# Recognizing an exposed helix on a bacterial hydrolase

A partly hydrophobic protein surface poses a double problem: a binder must cover the nonpolar side chains without stranding the charged groups beside them. On this hydrolase from Oxalobacteraceae, the site combined leucines, valines and tryptophans from helices and neighboring loops with a scattering of lysines and acidic residues. Every structure and every verdict on binding below came from computation, not from experiment.

Target sequence: MNNIQTADKVLYLDFDGVLHDDAVYWSPKRGIYIKTPGRTLFEWMPILDELLEPNADVKIILSTSWVRVKSFEFAKKHLSGTLQARVIGATYHRREMRGKGFELLPRGVQVWGDVVLRKPKSWFAIDNDDDAWTVWCRDKLVKTDDRFGLSDPAVQQAVRAMLEQL

Starting minibinder, 75 residues: GGIKLQVEDGNLIMYAYDEDYNYLRSIAVSLKDLDDEDREQLREIAKKLFPDDEEMQDDLTEILMRIVRKYKEAQ

Here is the predicted structure of the unmutated complex.
Amino acid sequence: MNNIQTADKVLYLDFDGVLHDDAVYWSPKRGIYIKTPGRTLFEWMPILDELLEPNADVKIILSTSWVRVKSFEFAKKHLSGTLQARVIGATYHRREMRGKGFELLPRGVQVWGDVVLRKPKSWFAIDNDDDAWTVWCRDKLVKTDDRFGLSDPAVQQAVRAMLEQL
Amino acid sequence: GGIKLQVEDGNLIMYAYDEDYNYLRSIAVSLKDLDDEDREQLREIAKKLFPDDEEMQDDLTEILMRIVRKYKEAQ
Repeated sequence: MNNIQTADKVLYLDFDGVLHDDAVYWSPKRGIYIKTPGRTLFEWMPILDELLEPNADVKIILSTSWVRVKSFEFAKKHLSGTLQARVIGATYHRREMRGKGFELLPRGVQVWGDVVLRKPKSWFAIDNDDDAWTVWCRDKLVKTDDRFGLSDPAVQQAVRAMLEQL
Repeated sequence: GGIKLQVEDGNLIMYAYDEDYNYLRSIAVSLKDLDDEDREQLREIAKKLFPDDEEMQDDLTEILMRIVRKYKEAQ
């Protein structure tokens, strides 16, 4: 049965290469960390907070691999309180999708698989991974640079433009 | 329009949708029967799902090549 929470306006949000540098690694001893000197996890998150501040009705769907690799709650808890309040779900649903090859799917397919089920009235995505964004949805992606994510002024301007049209 | 994909027990299930999120058709194939280097094979599958949309056929062919490659590497 479809029990997915939906919203009129949805942002599909990636973490790595968006809210921080893409050079994210994991080890048993260190947990999750960034290899790039001078970079820290989530350092660009305040930029997203600021961009969304005038847009109170925008909800967030997590499209980060952190949800699959760790968990939805683990991924969500790293966001600011204001961003957490916007989160209504993720593209990966552990109960329905574990062991069913979700990790084989390119990012654009993962995101659109959620869109077709959730049926938001309008949506866009912020992601450094532009793999398989088909002709029918490629204009919904704000593509970031792996190294600069949301710190890039051109990306910030693109996000503002998407929010104005949302 | 777009494509929803699911892998289950080595089968790839592909659901085609129109621009209004209406279900159009679906195809299931066994991943072991596919060859990521046989572009013609994969394009024939894509054409069955989107017979009148050549751009979507091109996109889906590329998607299928990547999925099959990843599947074989995981074996």

In the starting model, the binder's first strand laid Leu5 against target Leu105 and Val109, and Val7 against target Leu104. Binder Tyr17 and Tyr21 covered target Trp112 and Val116, while the binder's second helix ran past target Pro106 and the loop from Asp131 to Trp136. Each mutant was compared with the template, the best design up to that point. Mutation names always refer to the binder.

## The N-terminal segment and the second helix

I3H/K70E was predicted to destabilize the complex severely. Binder Ile3, in the N-terminal loop, had only grazed target Val109 and Trp112, while Lys70 in the second helix had rested on target Leu104. The mutant could not be placed reliably on the target. A more polar ring near nonpolar groups, or a charge reversal near target Glu103, might have been responsible, but the two could not be separated.

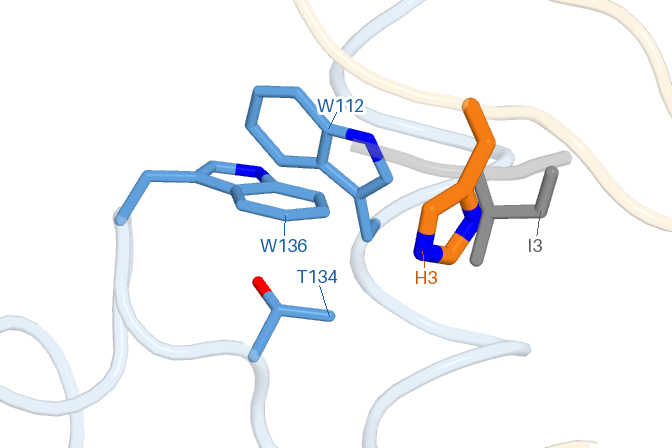
I3H beside target Trp112, Thr134 and Trp136, with the old side chain in gray, the new one in orange and target residues in blue. Dashes in these pictures mark polar contacts in a single prediction; the text counts only contacts that most of the models share.

With Q6I/R66K, the modelled interface improved, and this mutant became the template. Position 6, on the first strand, made no lasting target contact as either residue. Binder Lys66 kept the salt bridge that arginine had formed with target Asp131. Elsewhere on the strand, Lys4 gained contact with target Leu117, and Glu8 with target Lys100. Isoleucine favors β structure and may have steadied the strand, although neither mutation was tested alone.

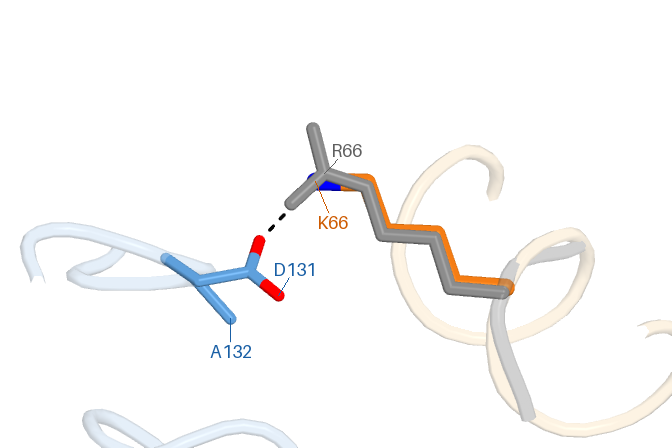
R66K with target Asp131 and Ala132.

Predicted affinity decreased sharply for G2R/I63Q. Binder Gly2 had lain at the fringe of target Trp112 and Trp136, whereas Ile63 in the second helix had nestled among target Pro106, Val109 and Ala132. No dependable binding geometry emerged for the mutant. Burying an amide in that nonpolar hollow would plausibly be costly, though the bulky arginine could also have interfered.

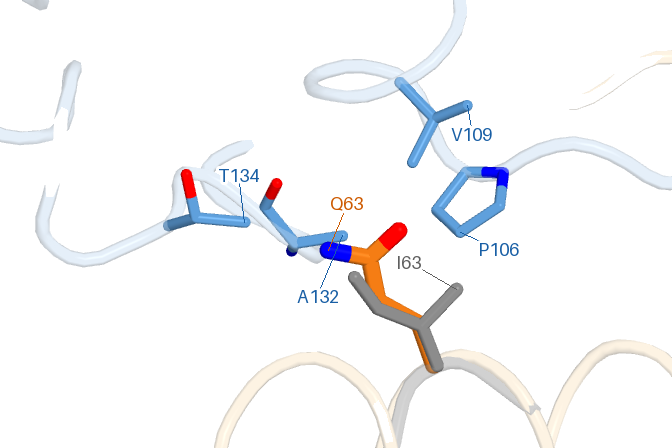
I63Q, with the mutant laid onto the earlier design's pose, among target Pro106, Val109, Ala132 and Thr134.

## The first strand and the flanking contacts

K4I/E8H made the modelled interaction much weaker. Binder Ile4 touched target Val116 and Leu117, as lysine had. At the strand's other end, the Glu8 salt bridge to target Lys100 gave way to a histidine that merely brushed target Gly99 and Lys100. Binder Val7 gained backbone hydrogen bonds to target Lys100 and Gly101, so the contacts did not readily account for so large a decline.

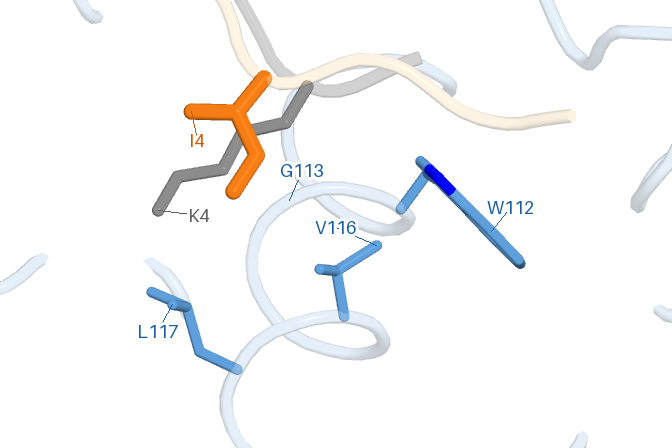
K4I with target Trp112, Gly113, Val116 and Leu117.

The modelled interface deteriorated with E8Q/Y21K. Neutral Gln8 gave up the salt bridge and scarcely reached target Lys100. In the binder's loop, Tyr21 had spanned target Trp112, Val115, Val116 and Lys119, but lysine retained only the valines. Introducing a positive charge near target Lys119 may have been unfavorable, although its effect was confounded with that of Gln8.

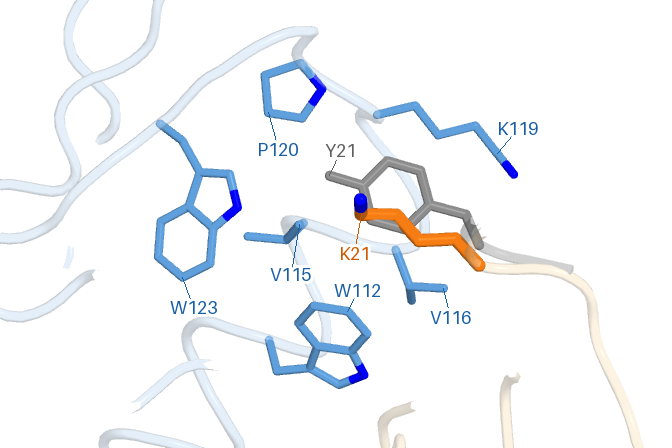
Y21K with target Trp112, Val115, Val116, Lys119, Pro120 and Trp123.

I3L/V7D was predicted to be highly damaging. Binder Leu3 now met target Gly113, but Asp7 abandoned the contacts that valine had made with target Lys100, Gly101 and Leu104. The strand appeared to shift: binder Ile6 took up Leu104 and a backbone hydrogen bond to Lys100, Lys4 left target Val116 and Leu117, and Leu5 left target Leu105. A carboxylate is expensive to desolvate against leucine, making Asp7 the likelier cause.

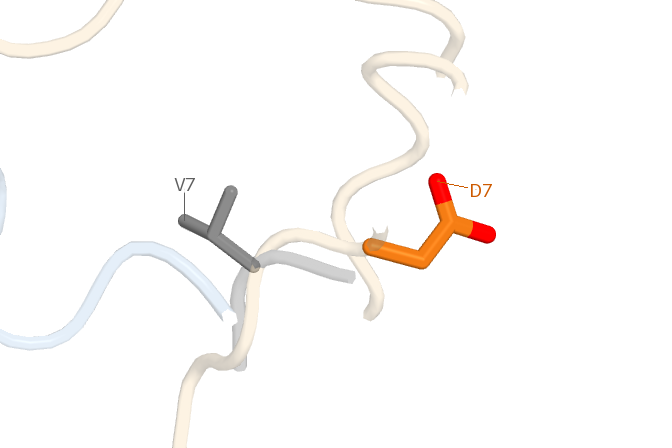
V7D, with the old binder laid onto the new pose and no target residue close enough to be drawn.

F50Y/I67Y was predicted to destabilize the complex. Binder Phe50, in a loop, had leaned on target Trp136, which tyrosine hardly reached. In the second helix, Tyr67 exchanged isoleucine's contact with target Pro106 for Leu104 and Leu105. Binder Lys4 also lost target Val116 and Leu117, and Val7 lost target Gly101, suggesting that added bulk had displaced the strand.

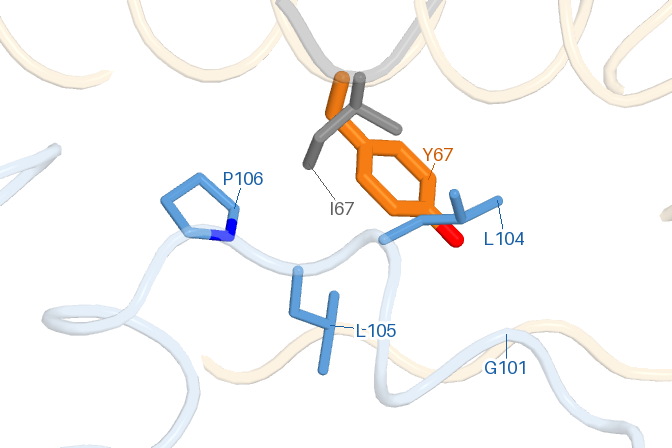
I67Y with target Gly101, Leu104, Leu105 and Pro106.

Predicted affinity increased with K4R/E8N, and both mutations entered the template. Binder Arg4 kept target Val116 and Leu117 and added Gly113. Arginine can lay its aliphatic stem on nonpolar groups while leaving its charge in water. Asn8 only skimmed target Lys100, but neighboring Asp9 formed a backbone hydrogen bond to that residue. The salt bridge at position 8 was thus dispensable here, and its loss alone was an unlikely explanation for the earlier declines.

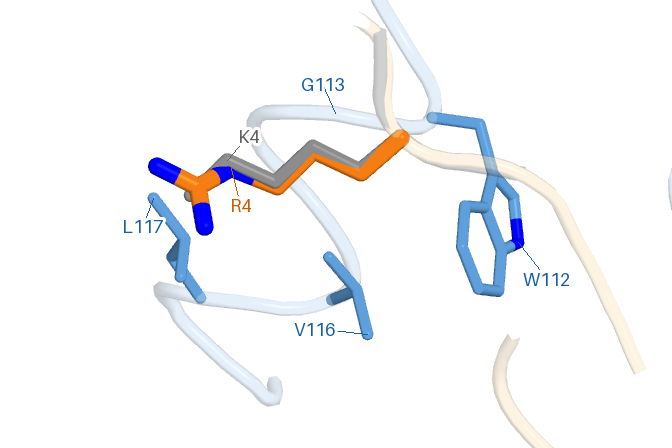
K4R with target Trp112, Gly113, Val116 and Leu117.

## The leucine patch and the tryptophans

For L5I/Y71I, the modelled interaction got weaker. Binder Ile5 still met target Leu105 and Val109, and Ile71 in the second helix still met target Leu104. However, binder Val7 lost target Gly101 and Leu105, and the Asp9 backbone hydrogen bond disappeared. Branching closer to the backbone at position 5 may have changed how the strand sat, though losing the ring at 71 could equally have mattered.

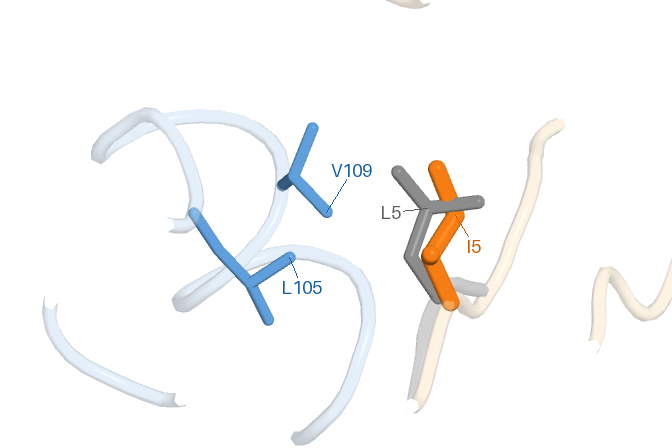
L5I with target Leu105 and Val109.

I3P/Y21F was predicted to be advantageous and became the new template. Where Ile3 had made only glancing contact with target Trp112, binder Pro3 hydrogen-bonded to it through the backbone and settled against target Trp136. Binder Gly2 also gained a backbone hydrogen bond to Trp112. Phe21 preserved tyrosine's contacts with target Trp112, Val116 and Lys119. Some contacts lapsed, including that of binder Tyr17 with Trp112, so the gain probably reflected a better-seated N-terminus, although neither mutation was isolated.

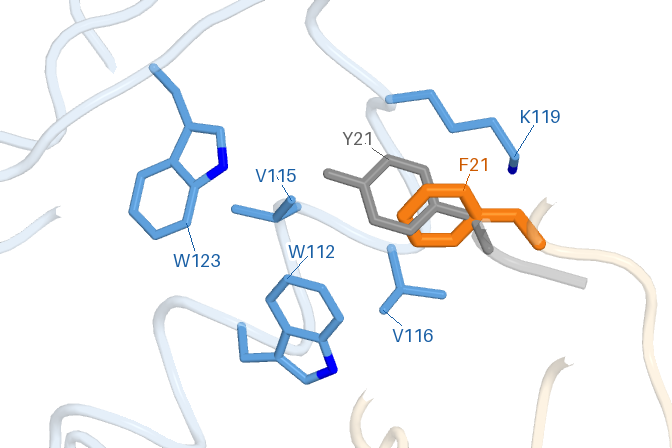
Y21F with target Trp112, Val115, Val116, Lys119 and Trp123.

E62D/Y71W left predicted affinity essentially unchanged, and the template was kept. Neither acid at binder position 62 engaged the target consistently. Trp71 rested on target Leu104 just as tyrosine had, so the larger ring found no new partner.

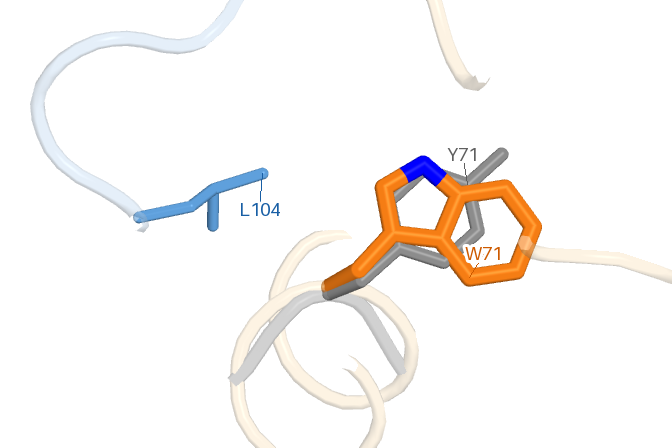
Y71W with target Leu104.

P3A/F50L was predicted to be tolerated, without displacing the template. Binder Ala3 retained both the backbone hydrogen bond to target Trp112 and the contact with Trp136, so neither required proline's ring. Leu50 reached Trp136, from which Phe50 had drifted away, and binder Asp59 regained a hydrogen bond to the target Val135 backbone and a salt bridge to target Arg138. The Gly2 hydrogen bond was lost, perhaps offsetting these gains.

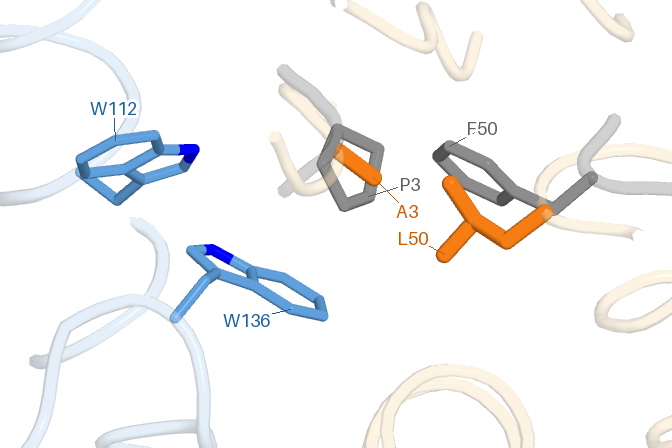
P3A/F50L with target Trp112 and Trp136.

With L5F/N8Y, predicted affinity decreased. Binder Phe5 had the same partners as leucine, target Leu105 and Val109, while Tyr8 made fuller contact with target Lys100 than asparagine had. These contacts did not explain the result. Since both replacements of Leu5 appeared in poorer mutants, a preference for leucine's shape was plausible but unproven.

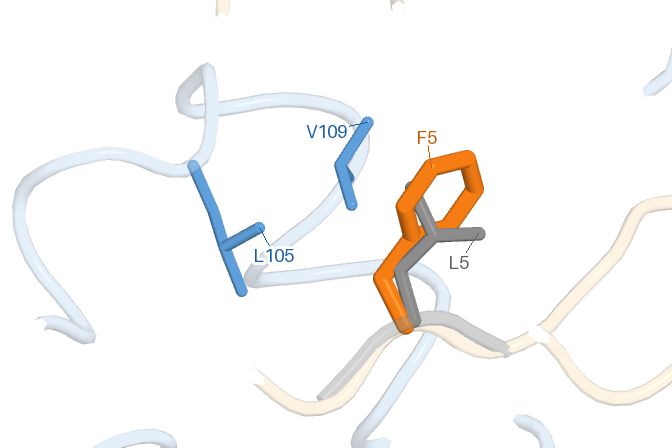
L5F with target Leu105 and Val109.

The modelled interface deteriorated greatly with P3I/R4W. Binder Ile3 kept proline's interactions with target Trp112 and Trp136, and Trp4 lay on target Val116 and Leu117 as arginine had. Although Asn8 gained a backbone hydrogen bond to target Lys100, Gly2 lost its bond to Trp112 and Phe21 lost Val116. Crowding by the indole was one possibility. Like K4I, this mutant had replaced a flexible, charged side chain at position 4 with a hydrophobic one.

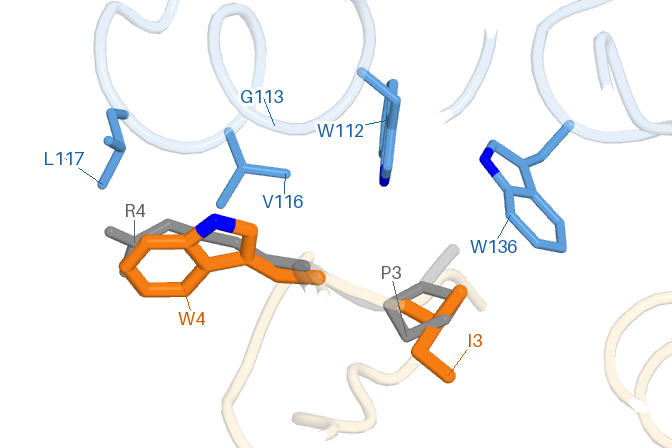
P3I/R4W with target Trp112, Gly113, Val116, Leu117 and Trp136.

F21G/Y71F produced no appreciable change in the modelled interaction, and the template stayed. Binder Phe71 maintained the contact with target Leu104, whereas Gly21 surrendered the ring's contacts with target Trp112, Val116 and Lys119. Unless Phe71 compensated, that ring contributed less than its footprint suggested, and the earlier Y21K result was unlikely to reflect lost packing alone.

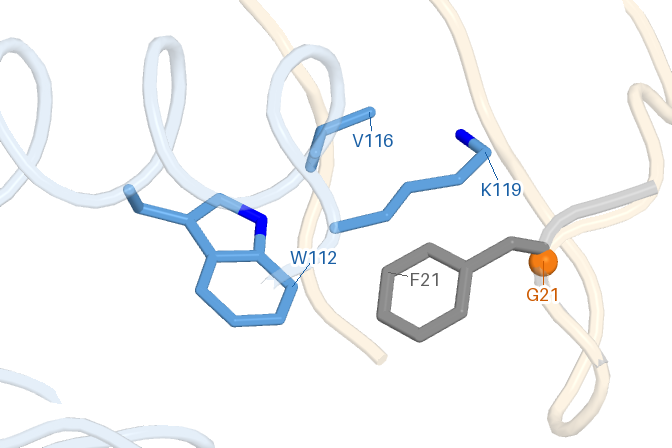
F21G with target Trp112, Val116 and Lys119.

## The assembled interface

The best design overall was the template established by I3P/Y21F, which also carried Q6I/R66K and K4R/E8N. Its modelled interface was confidently placed and far better than that of the start.

Final sequence: GGPRLIVNDGNLIMYAYDEDFNYLRSIAVSLKDLDDEDREQLREIAKKLFPDDEEMQDDLTEILMKIVRKYKEAQ

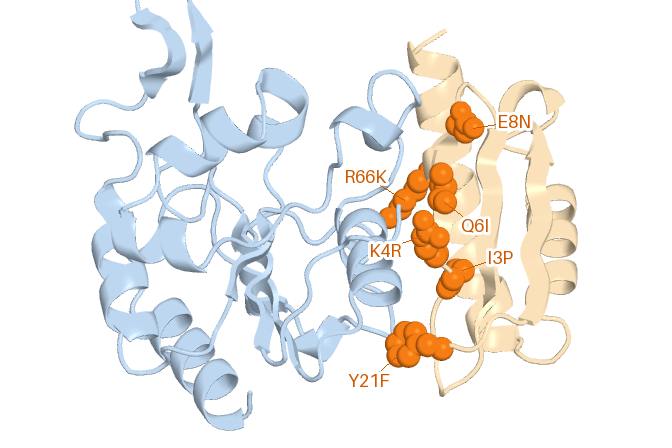
The whole final complex, with the target in pale blue, the binder in pale orange and side chains that differ from the start as orange spheres.

The predictions favored an aliphatic center: binder Leu5 and Val7 against target Leu104, Leu105 and Val109, with Ile63 and Ile67 covering target Val109, Ala132 and Pro106. Backbone hydrogen bonds secured the strand's ends, at target Trp112 and Lys100. Compact proline or alanine suited binder position 3, and arginine or lysine suited position 4, over target Val116 and Leu117. In the second helix, the better models had a cation at 66 for target Asp131, and Lys70 and an aromatic residue at 71 against target Leu104. Position 21 did not appear to need a ring.

Because mutations came in pairs, the warnings remained inferences. The predictions argued against polar groups at binder positions 7 and 63, an acid at 70, lysine at 21, hydrophobic replacements at 4, and reshaped or enlarged side chains at 5 and 67.